The target is a DUF86 domain-containing protein from Euryarchaeota.

Target sequence: MRRQRYLEKLEKFEEEYEFIKRHEMKDEVTQRALLYSLQLCVDIAMDVVAMLTKDLGITVEDDYTNIERLLEKGVISKNEAELLKRFNGLRNAIVHKYDRLNLTVVKEGLHKIDELYKVVVKLIEKYEALSS

Starting minibinder: MTRKELEARLKSLLEQLDPVSKAGIKHARLRINAVMAGDKKGAKKNKGILPILRPQKHALMKAIKEVKEALAQ

Modelled complex:
């Protein structure tokens, strides 16, 4: 039941999104928690990109390549692809360069989380159009 | 139950699950569009719909799993 897998991703995304909306980065505890929730939101978005790539019959590879292939096929706009790549870069910085992480860039990402949520919903609706 | 009856039940359960899933996706869209438009009433109206749908979804998925297991025998 493929639709149910997409819905489970959306449910988990909403849980982390709600956490981000309820909190502000004010101390070490909120900083750690918000970075984790942000990382989870991006991981889920990349999972949805990969799932849709596969369901369109496109070979699934790394996150960056999957985004490019959806753009090349006209599934997502250039602005949506740039947003997804920016969040993917931010997630990679959190994971691999944590001790050099620029908190201004993190706060900008947290501020734009609504845009990421909108893209995730749009990707799931693209799947829905294939299933109808 | 016969195999034919199990197959019919599976189809019926999938048909019941479909609108529950579609409702979840629709309300997520309505919510985020309201948030981005600054529509606080629309955002609140569509908040928390997925958790409300989850018990019905879970019950349907459990029944589907049981029918699939019976069909695999």
């Amino acid at each position: 039941m493929r639709r149910q897998r997409y819905l489970e991703k959306l449910e988990k995304f909403e849980e982390e999104y709600e956490f981000i909306k309820r909190h502000e980065m004010k101390d070490e505890v909120t900083q750690r928690a918000l970075l984790y929730s942000l990382q989870l939101c991006v991981d889920i978005a990349m999972d949805v990109v990969a799932m849709l790539t596969k369901d369109l019959g496109i070979t699934v590879e790394d996150d960056y390549t999957n985004i490019e292939r959806l753009l090349e096929k006209g599934v997502i706009s250039k602005n949506e692809a740039e947003l997804l790549k920016r969040f993917n870069g931010l997630r990679n910085a959190i994971v691999h360069k944590y001790d050099r992480l620029n908190l201004t860039v993190v706060k900008e990402g947290l501020h734009k989380i609504d845009e990421l949520y909108k893209v995730v919903v749009k990707l799931i609706e693209k799947y829905e159009a294939l299933s109808s | 139950m016969t195999r034919k009856e199990l197959e019919a039940r599976l189809k019926s359960l999938l048909e019941q699950l479909d609108p529950v899933s579609k409702a979840g996706i629709k309300h997520a869209r309505l919510r985020i569009n309201a948030v981005m438009a600054g529509d606080k009433k629309g955002a609140k109206k569509n908040k928390g719909i997925l958790p409300i749908l989850r018990p019905q979804k879970h019950a349907l998925m459990k029944a589907i799993k049981e029918v699939k297991e019976a069909l695999a025998q």

Every structure and outcome here is a computed prediction, not a laboratory measurement.

## Step 1: Positions 22, 25 and 31

What do the binder swaps K22→R, I25→P and R31→E do together?

Result: Predicted affinity is far lower, so the start remains the incumbent, the best design so far. I25 had rested against target I124 and E128, R31 had paired with target E18, and K22 had sat near the like-charged target R3. The model cannot place the variant reliably. Proline may disrupt the first helix and glutamate may repel E18, but neither is tested alone.

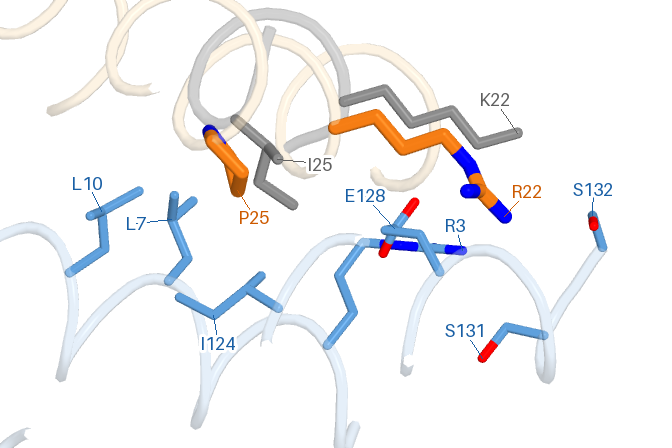
I25→P and K22→R overlaid on the earlier pose near target R3, I124 and E128, with old side chains gray, new ones orange and target residues blue. Each close-up shows one of several predicted models, with close polar atoms joined by dashes; the discussion ignores those that don't recur across predictions.

## Step 2: Positions 17, 21 and 31

How do L17→V, S21→Y and R31→H fare?

Result: Predicted affinity is about the same, and the incumbent stays. Valine loses target M1, while tyrosine extends position 21's reach from target R3 to Q4 and L7. Histidine trades target Y17 and E18 for a hydrogen bond to Y117. Gains and losses may cancel.

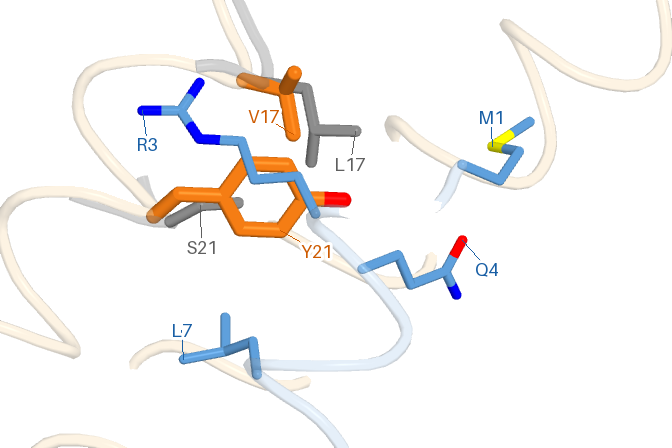
S21→Y and L17→V beside target M1, R3, Q4 and L7.

## Step 3: Leucine at 32

Does moving a methyl branch, with I32→L, matter?

Result: The variant scores far below the incumbent. Leucine keeps target Y117 and K118 but exchanges D114 for V121, and binder R31 and M36 lose their packing against target Y17 and E115, respectively. Both isomers are hydrophobic, so shape seems important here.

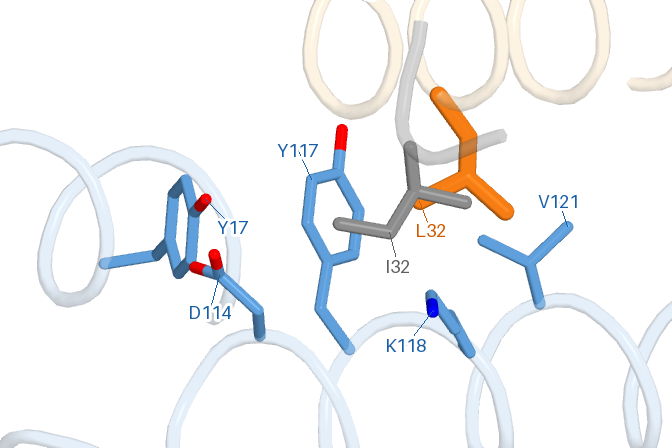
I32→L among target D114, Y117, K118 and V121.

## Step 4: Positions 18, 25 and 29

What follows from D18→T, I25→V and R29→A?

Result: The variant scores level with the incumbent and is not kept. Salt bridges from D18 to target R3 and from R29 to target E125 disappear, though threonine still touches R3 and valine still meets target I124. Binder S21 gains a hydrogen bond to target E128. The bridges appear dispensable or easily offset.

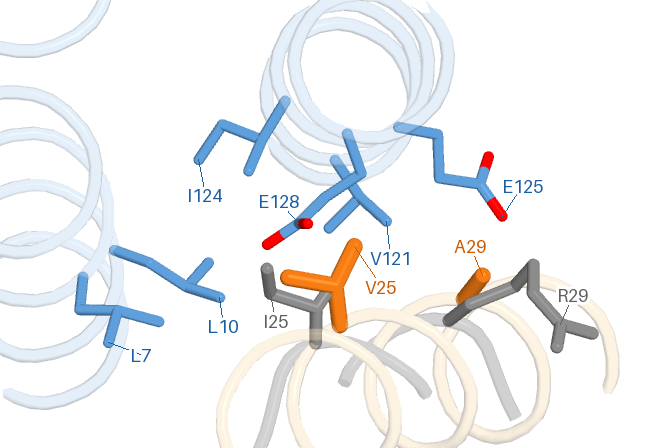
I25→V and R29→A facing target V121, I124, E125 and E128.

## Step 5: Positions 25, 28 and 57

How does the model respond to I25→K, A28→L and K57→V?

Result: Predicted affinity decreases sharply, and no dependable pose emerges. Lysine puts a charge where I25 met target I124, leucine adds bulk where A28 met target L10, and valine cannot form K57's salt bridge to target E11. Any of these could contribute.

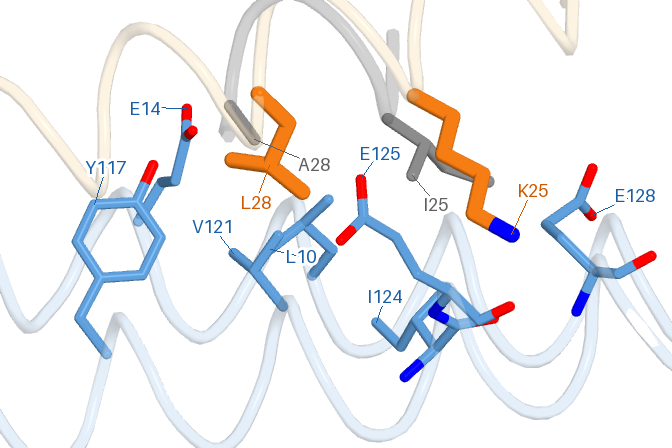
I25→K and A28→L overlaid on the earlier pose near target L10, Y117 and I124.

## Step 6: Leucine at 31

What happens when R31→L removes a positive charge?

Result: Predicted affinity increases, making this the incumbent. Arginine had lain against target Y17 and paired with E18, whereas leucine only grazes Y117. Binder I32 now reaches target Y17, binder S21 shifts from target R3 to L7, and binder K22 is no longer close to R3's like charge. The gain may come from these adjustments more than from leucine itself.

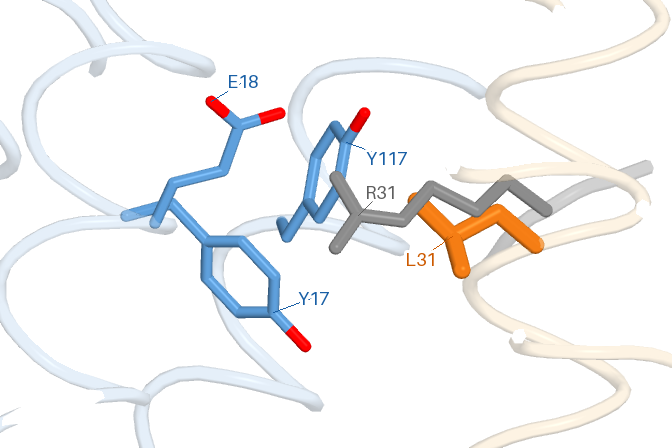
R31→L beside target Y17, E18 and Y117.

## Step 7: Positions 28, 36 and 64

Where do A28→V, M36→Y and I64→L leave the design?

Result: It is much less likely to bind, by the model. Valine adds target V121 to alanine's contact with Y117, and leucine settles against target Q4. Tyrosine keeps target E115 but loses methionine's contacts with D114 and K118, while binder I32 loses target Y17. Extra bulk may unsettle this patch.

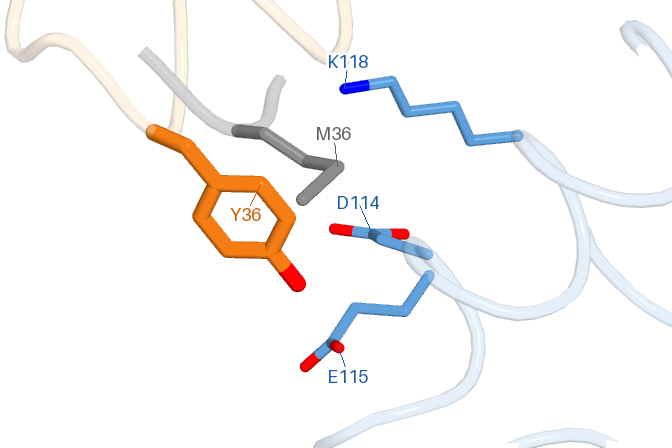
M36→Y near target D114, E115 and K118.

## Step 8: Glutamate at 28

What does A28→E do alone?

Result: Predicted affinity is far lower, and the pose becomes uncertain. Alanine had nestled against target Y117. Glutamate probably brings too much bulk, along with a negative charge near target E14.

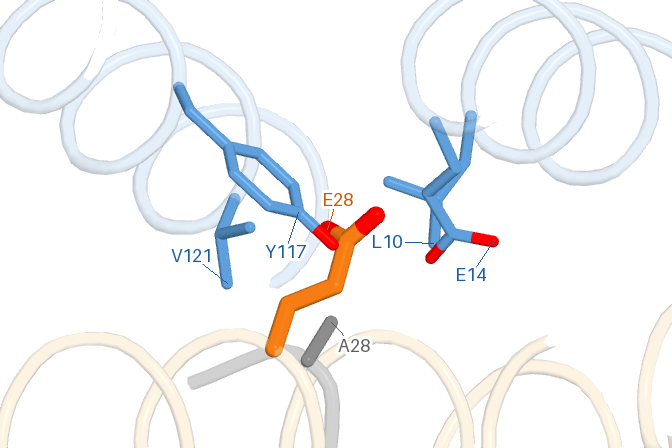
A28→E overlaid on the earlier pose among target L10, E14, Y117 and V121.

## Step 9: Tyrosine at 32

How does an aromatic ring fare in I32→Y?

Result: It scores far below the incumbent. Isoleucine had fitted among target Y17, D114, Y117 and K118, and the tyrosine variant has no trustworthy placement. The ring is plausibly too large for that space.

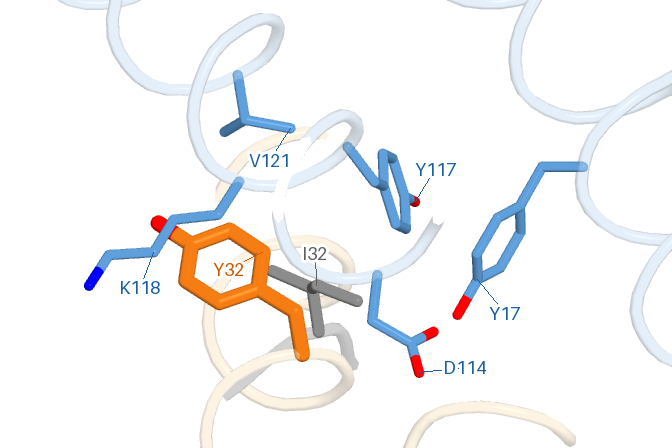
I32→Y with target Y17, D114, Y117 and K118.

## Step 10: Positions 28, 33 and 64

What comes of A28→W, N33→W and I64→Q?

Result: Predicted affinity decreases steeply, leaving no convincing pose. N33 and I64 had only brushed target K118 and Q4, respectively, while A28 sat against target Y117. Crowding at 28 would fit the earlier steps, though the other swaps may share the blame.

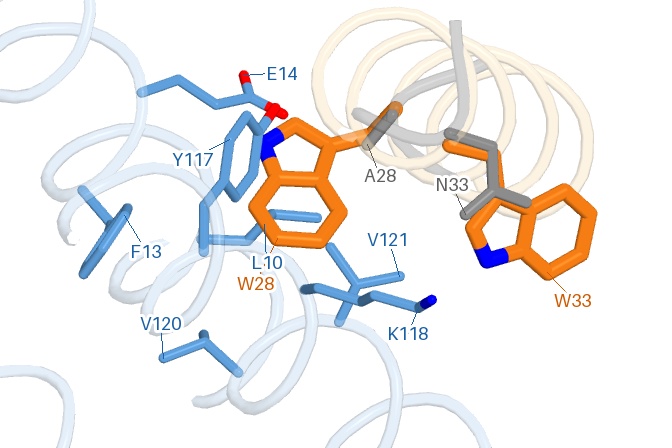
A28→W and N33→W overlaid on the earlier pose near target L10, Y117 and K118.

## Step 11: Threonine at 24

What changes when G24→T adds a side chain?

Result: Predicted affinity is higher, and T24 joins L31 in the incumbent. Glycine had no consistent partner, while threonine lightly touches target L7 and L10. Binder S21 gains a hydrogen bond to target R3, and binder L17 meets target Q4. Threonine may fill a small gap or steady the helix.

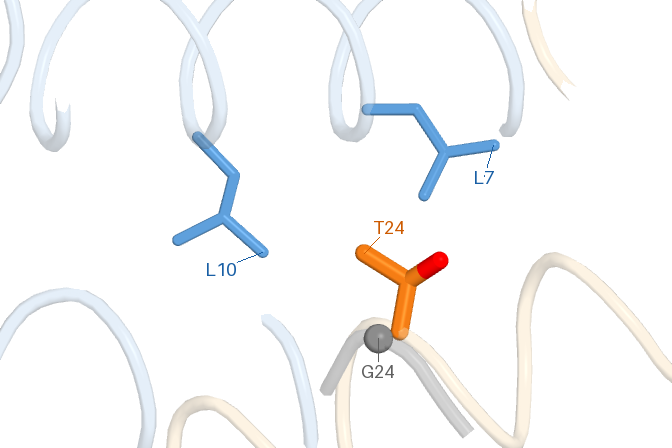
G24→T opposite target L7 and L10.

## Step 12: Aspartate at 32

What is the effect of a negative charge from I32→D?

Result: Binding is far less likely, by the model, which cannot settle on a pose. Aspartate probably cannot replace isoleucine's packing against target Y17 and Y117, and it may repel target D114.

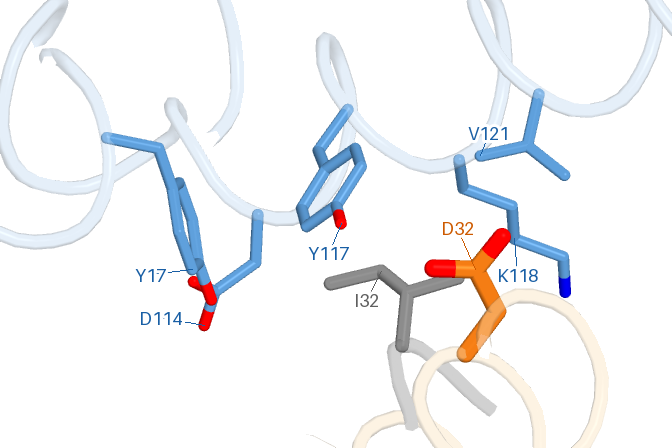
I32→D overlaid on the earlier pose among target Y17, D114, Y117 and K118.

## Step 13: Arginine at 58

Does H58→R, on the second helix, make a difference?

Result: Predicted affinity is essentially unchanged, so H58 stays. Histidine already hydrogen-bonds to target E11. Arginine forms salt bridges with target E11 and E15, but such pairs must compete with water, which may limit their value.

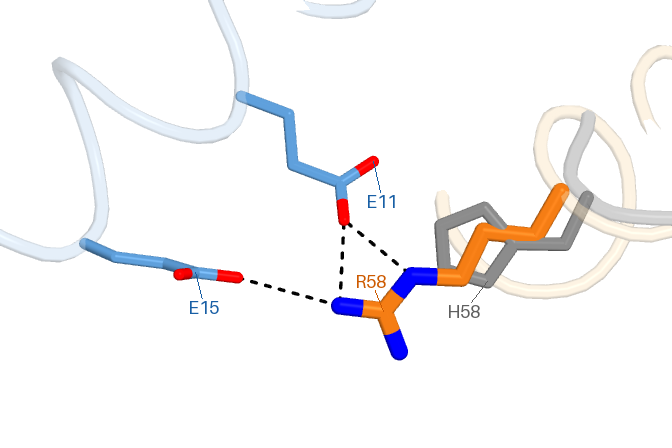
H58→R beside target E11 and E15.

## Step 14: Positions 31, 51 and 57

How do L31→R, P51→G and K57→R work in combination?

Result: The variant scores above the incumbent, and all three swaps carry forward. Where leucine made only glancing contact, the restored R31 lies against target Y17 and Y117 and pairs with E18. R57 keeps lysine's salt bridge to target E11, adding a hydrogen bond to Q4 and packing against L7.

Position 51 has no lasting target contact either way, but removing proline may relax the second helix. No swap can take sole credit, particularly as leucine outscored arginine at 31 in step 6.

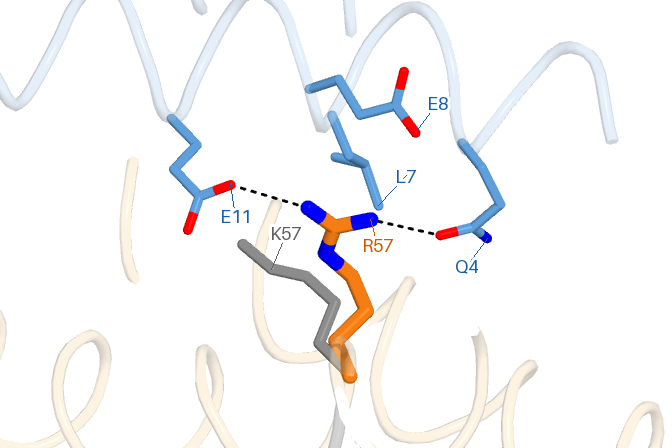
K57→R near target Q4, L7, E8 and E11.

## Step 15: Tyrosine at 31

What does R31→Y do in this setting?

Result: Predicted affinity holds steady, and R31 stays. Tyrosine preserves the packing against target Y17 and Y117 without the salt bridge to E18, again suggesting that this bridge is optional.

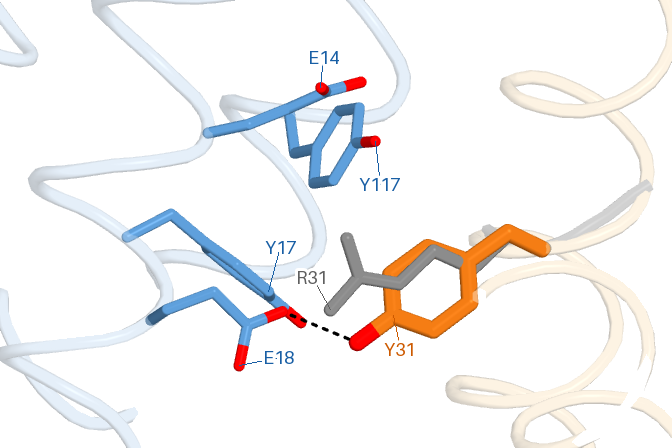
R31→Y beside target Y17, E18 and Y117.

## Step 16: Lysine at 31

And R31→K, which keeps the charge?

Result: It scores about even with the incumbent and is set aside. Lysine retains the salt bridge to target E18 and the contact with Y117 but loses Y17, apparently at little cost.

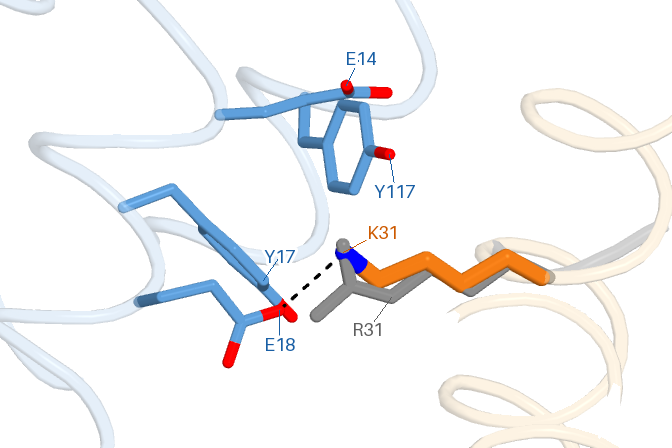
R31→K beside target Y17, E18 and Y117.

## Step 17: Phenylalanine at 14

Does L14→F alter the prediction?

Result: Predicted affinity hardly moves, so L14 remains. Leucine only skimmed target M1, and phenylalanine finds no regular partner. This position seems peripheral.

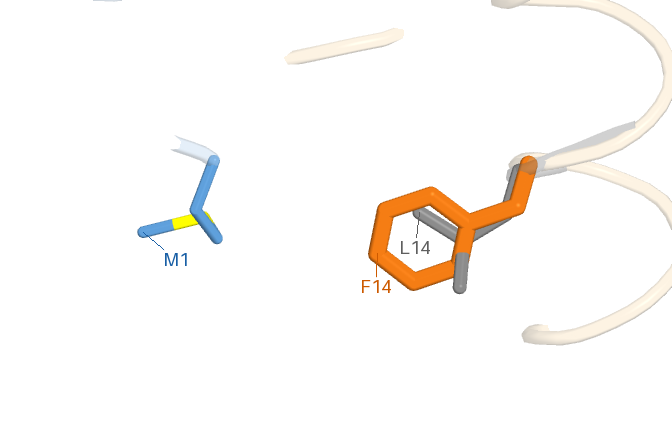
L14→F near target M1.

## Step 18: Positions 21, 24 and 28

What do S21→Y, T24→W and A28→E produce?

Result: Predicted affinity is much lower. Tyrosine reaches beyond target R3 to L7, I124 and E128, and tryptophan presses against target L10, E11 and E14 where threonine had only a light touch. However, the pose shifts and binder I25 loses target L7 and E128. Binder E28 hydrogen-bonds to target Y117 but sits near the like-charged E14. Given step 8, that swap could be enough to explain the drop.

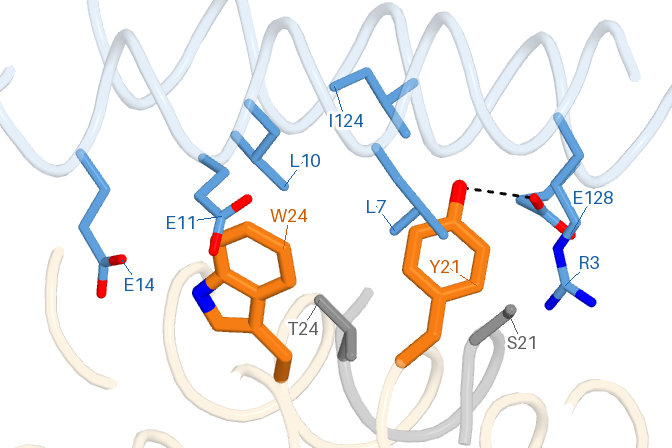
S21→Y and T24→W among target R3, L7, L10, E14 and E128.

## Step 19: Alanine at 29

What happens with R29→A alone?

Result: Predicted affinity is comparable, and the incumbent stands. Alanine gives up the salt bridge to target E125 and most of the packing against V121 and E125. New contacts from binder N33 and M36 to target K118 may compensate.

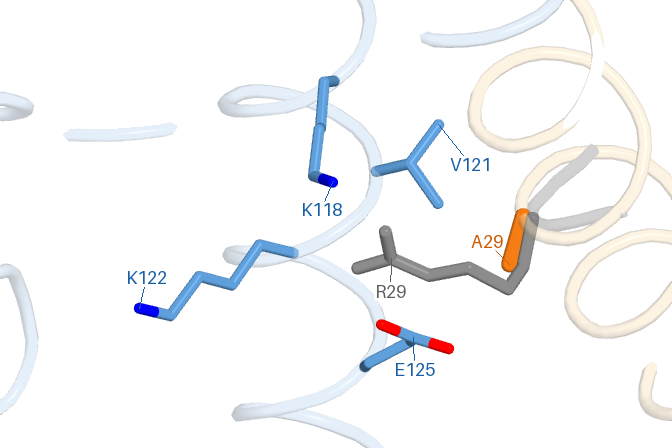
R29→A facing target K118, V121 and E125.

## What this target wants

The best design comes from step 14. It differs from the start by G24→T, P51→G and K57→R, and its predicted affinity is far higher, with a confidently modelled interface.

Final minibinder: MTRKELEARLKSLLEQLDPVSKATIKHARLRINAVMAGDKKGAKKNKGILGILRPQRHALMKAIKEVKEALAQ

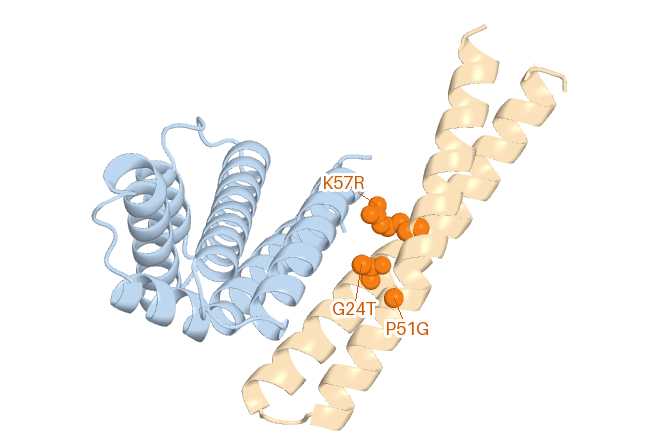
The final complex, with the target pale blue, the binder pale orange and side chains that differ from the start as orange spheres.

The predictions favor a closely fitted first helix, with isoleucine at binder position 32 against target D114, Y117 and K118, a small alanine at 28, and threonine over glycine at 24. Position 25 appears to suit an aliphatic side chain against target I124. Position 31 is permissive, accepting leucine, arginine, tyrosine or lysine in the backgrounds tried.

On the second helix, the favored design has no proline at 51. It sets K47 against target E18, groups R54, R57 and H58 around target E11, and rests M61 on target M1 and Q4. Extra salt bridges are no guarantee: adding them at 58 or removing one at 29 leaves predicted affinity about the same.

The predictions argue most clearly against leucine, tyrosine or aspartate at 32 and glutamate at 28. They also disfavor other larger residues at 28 and proline or lysine at 25, though that evidence comes only from combined swaps.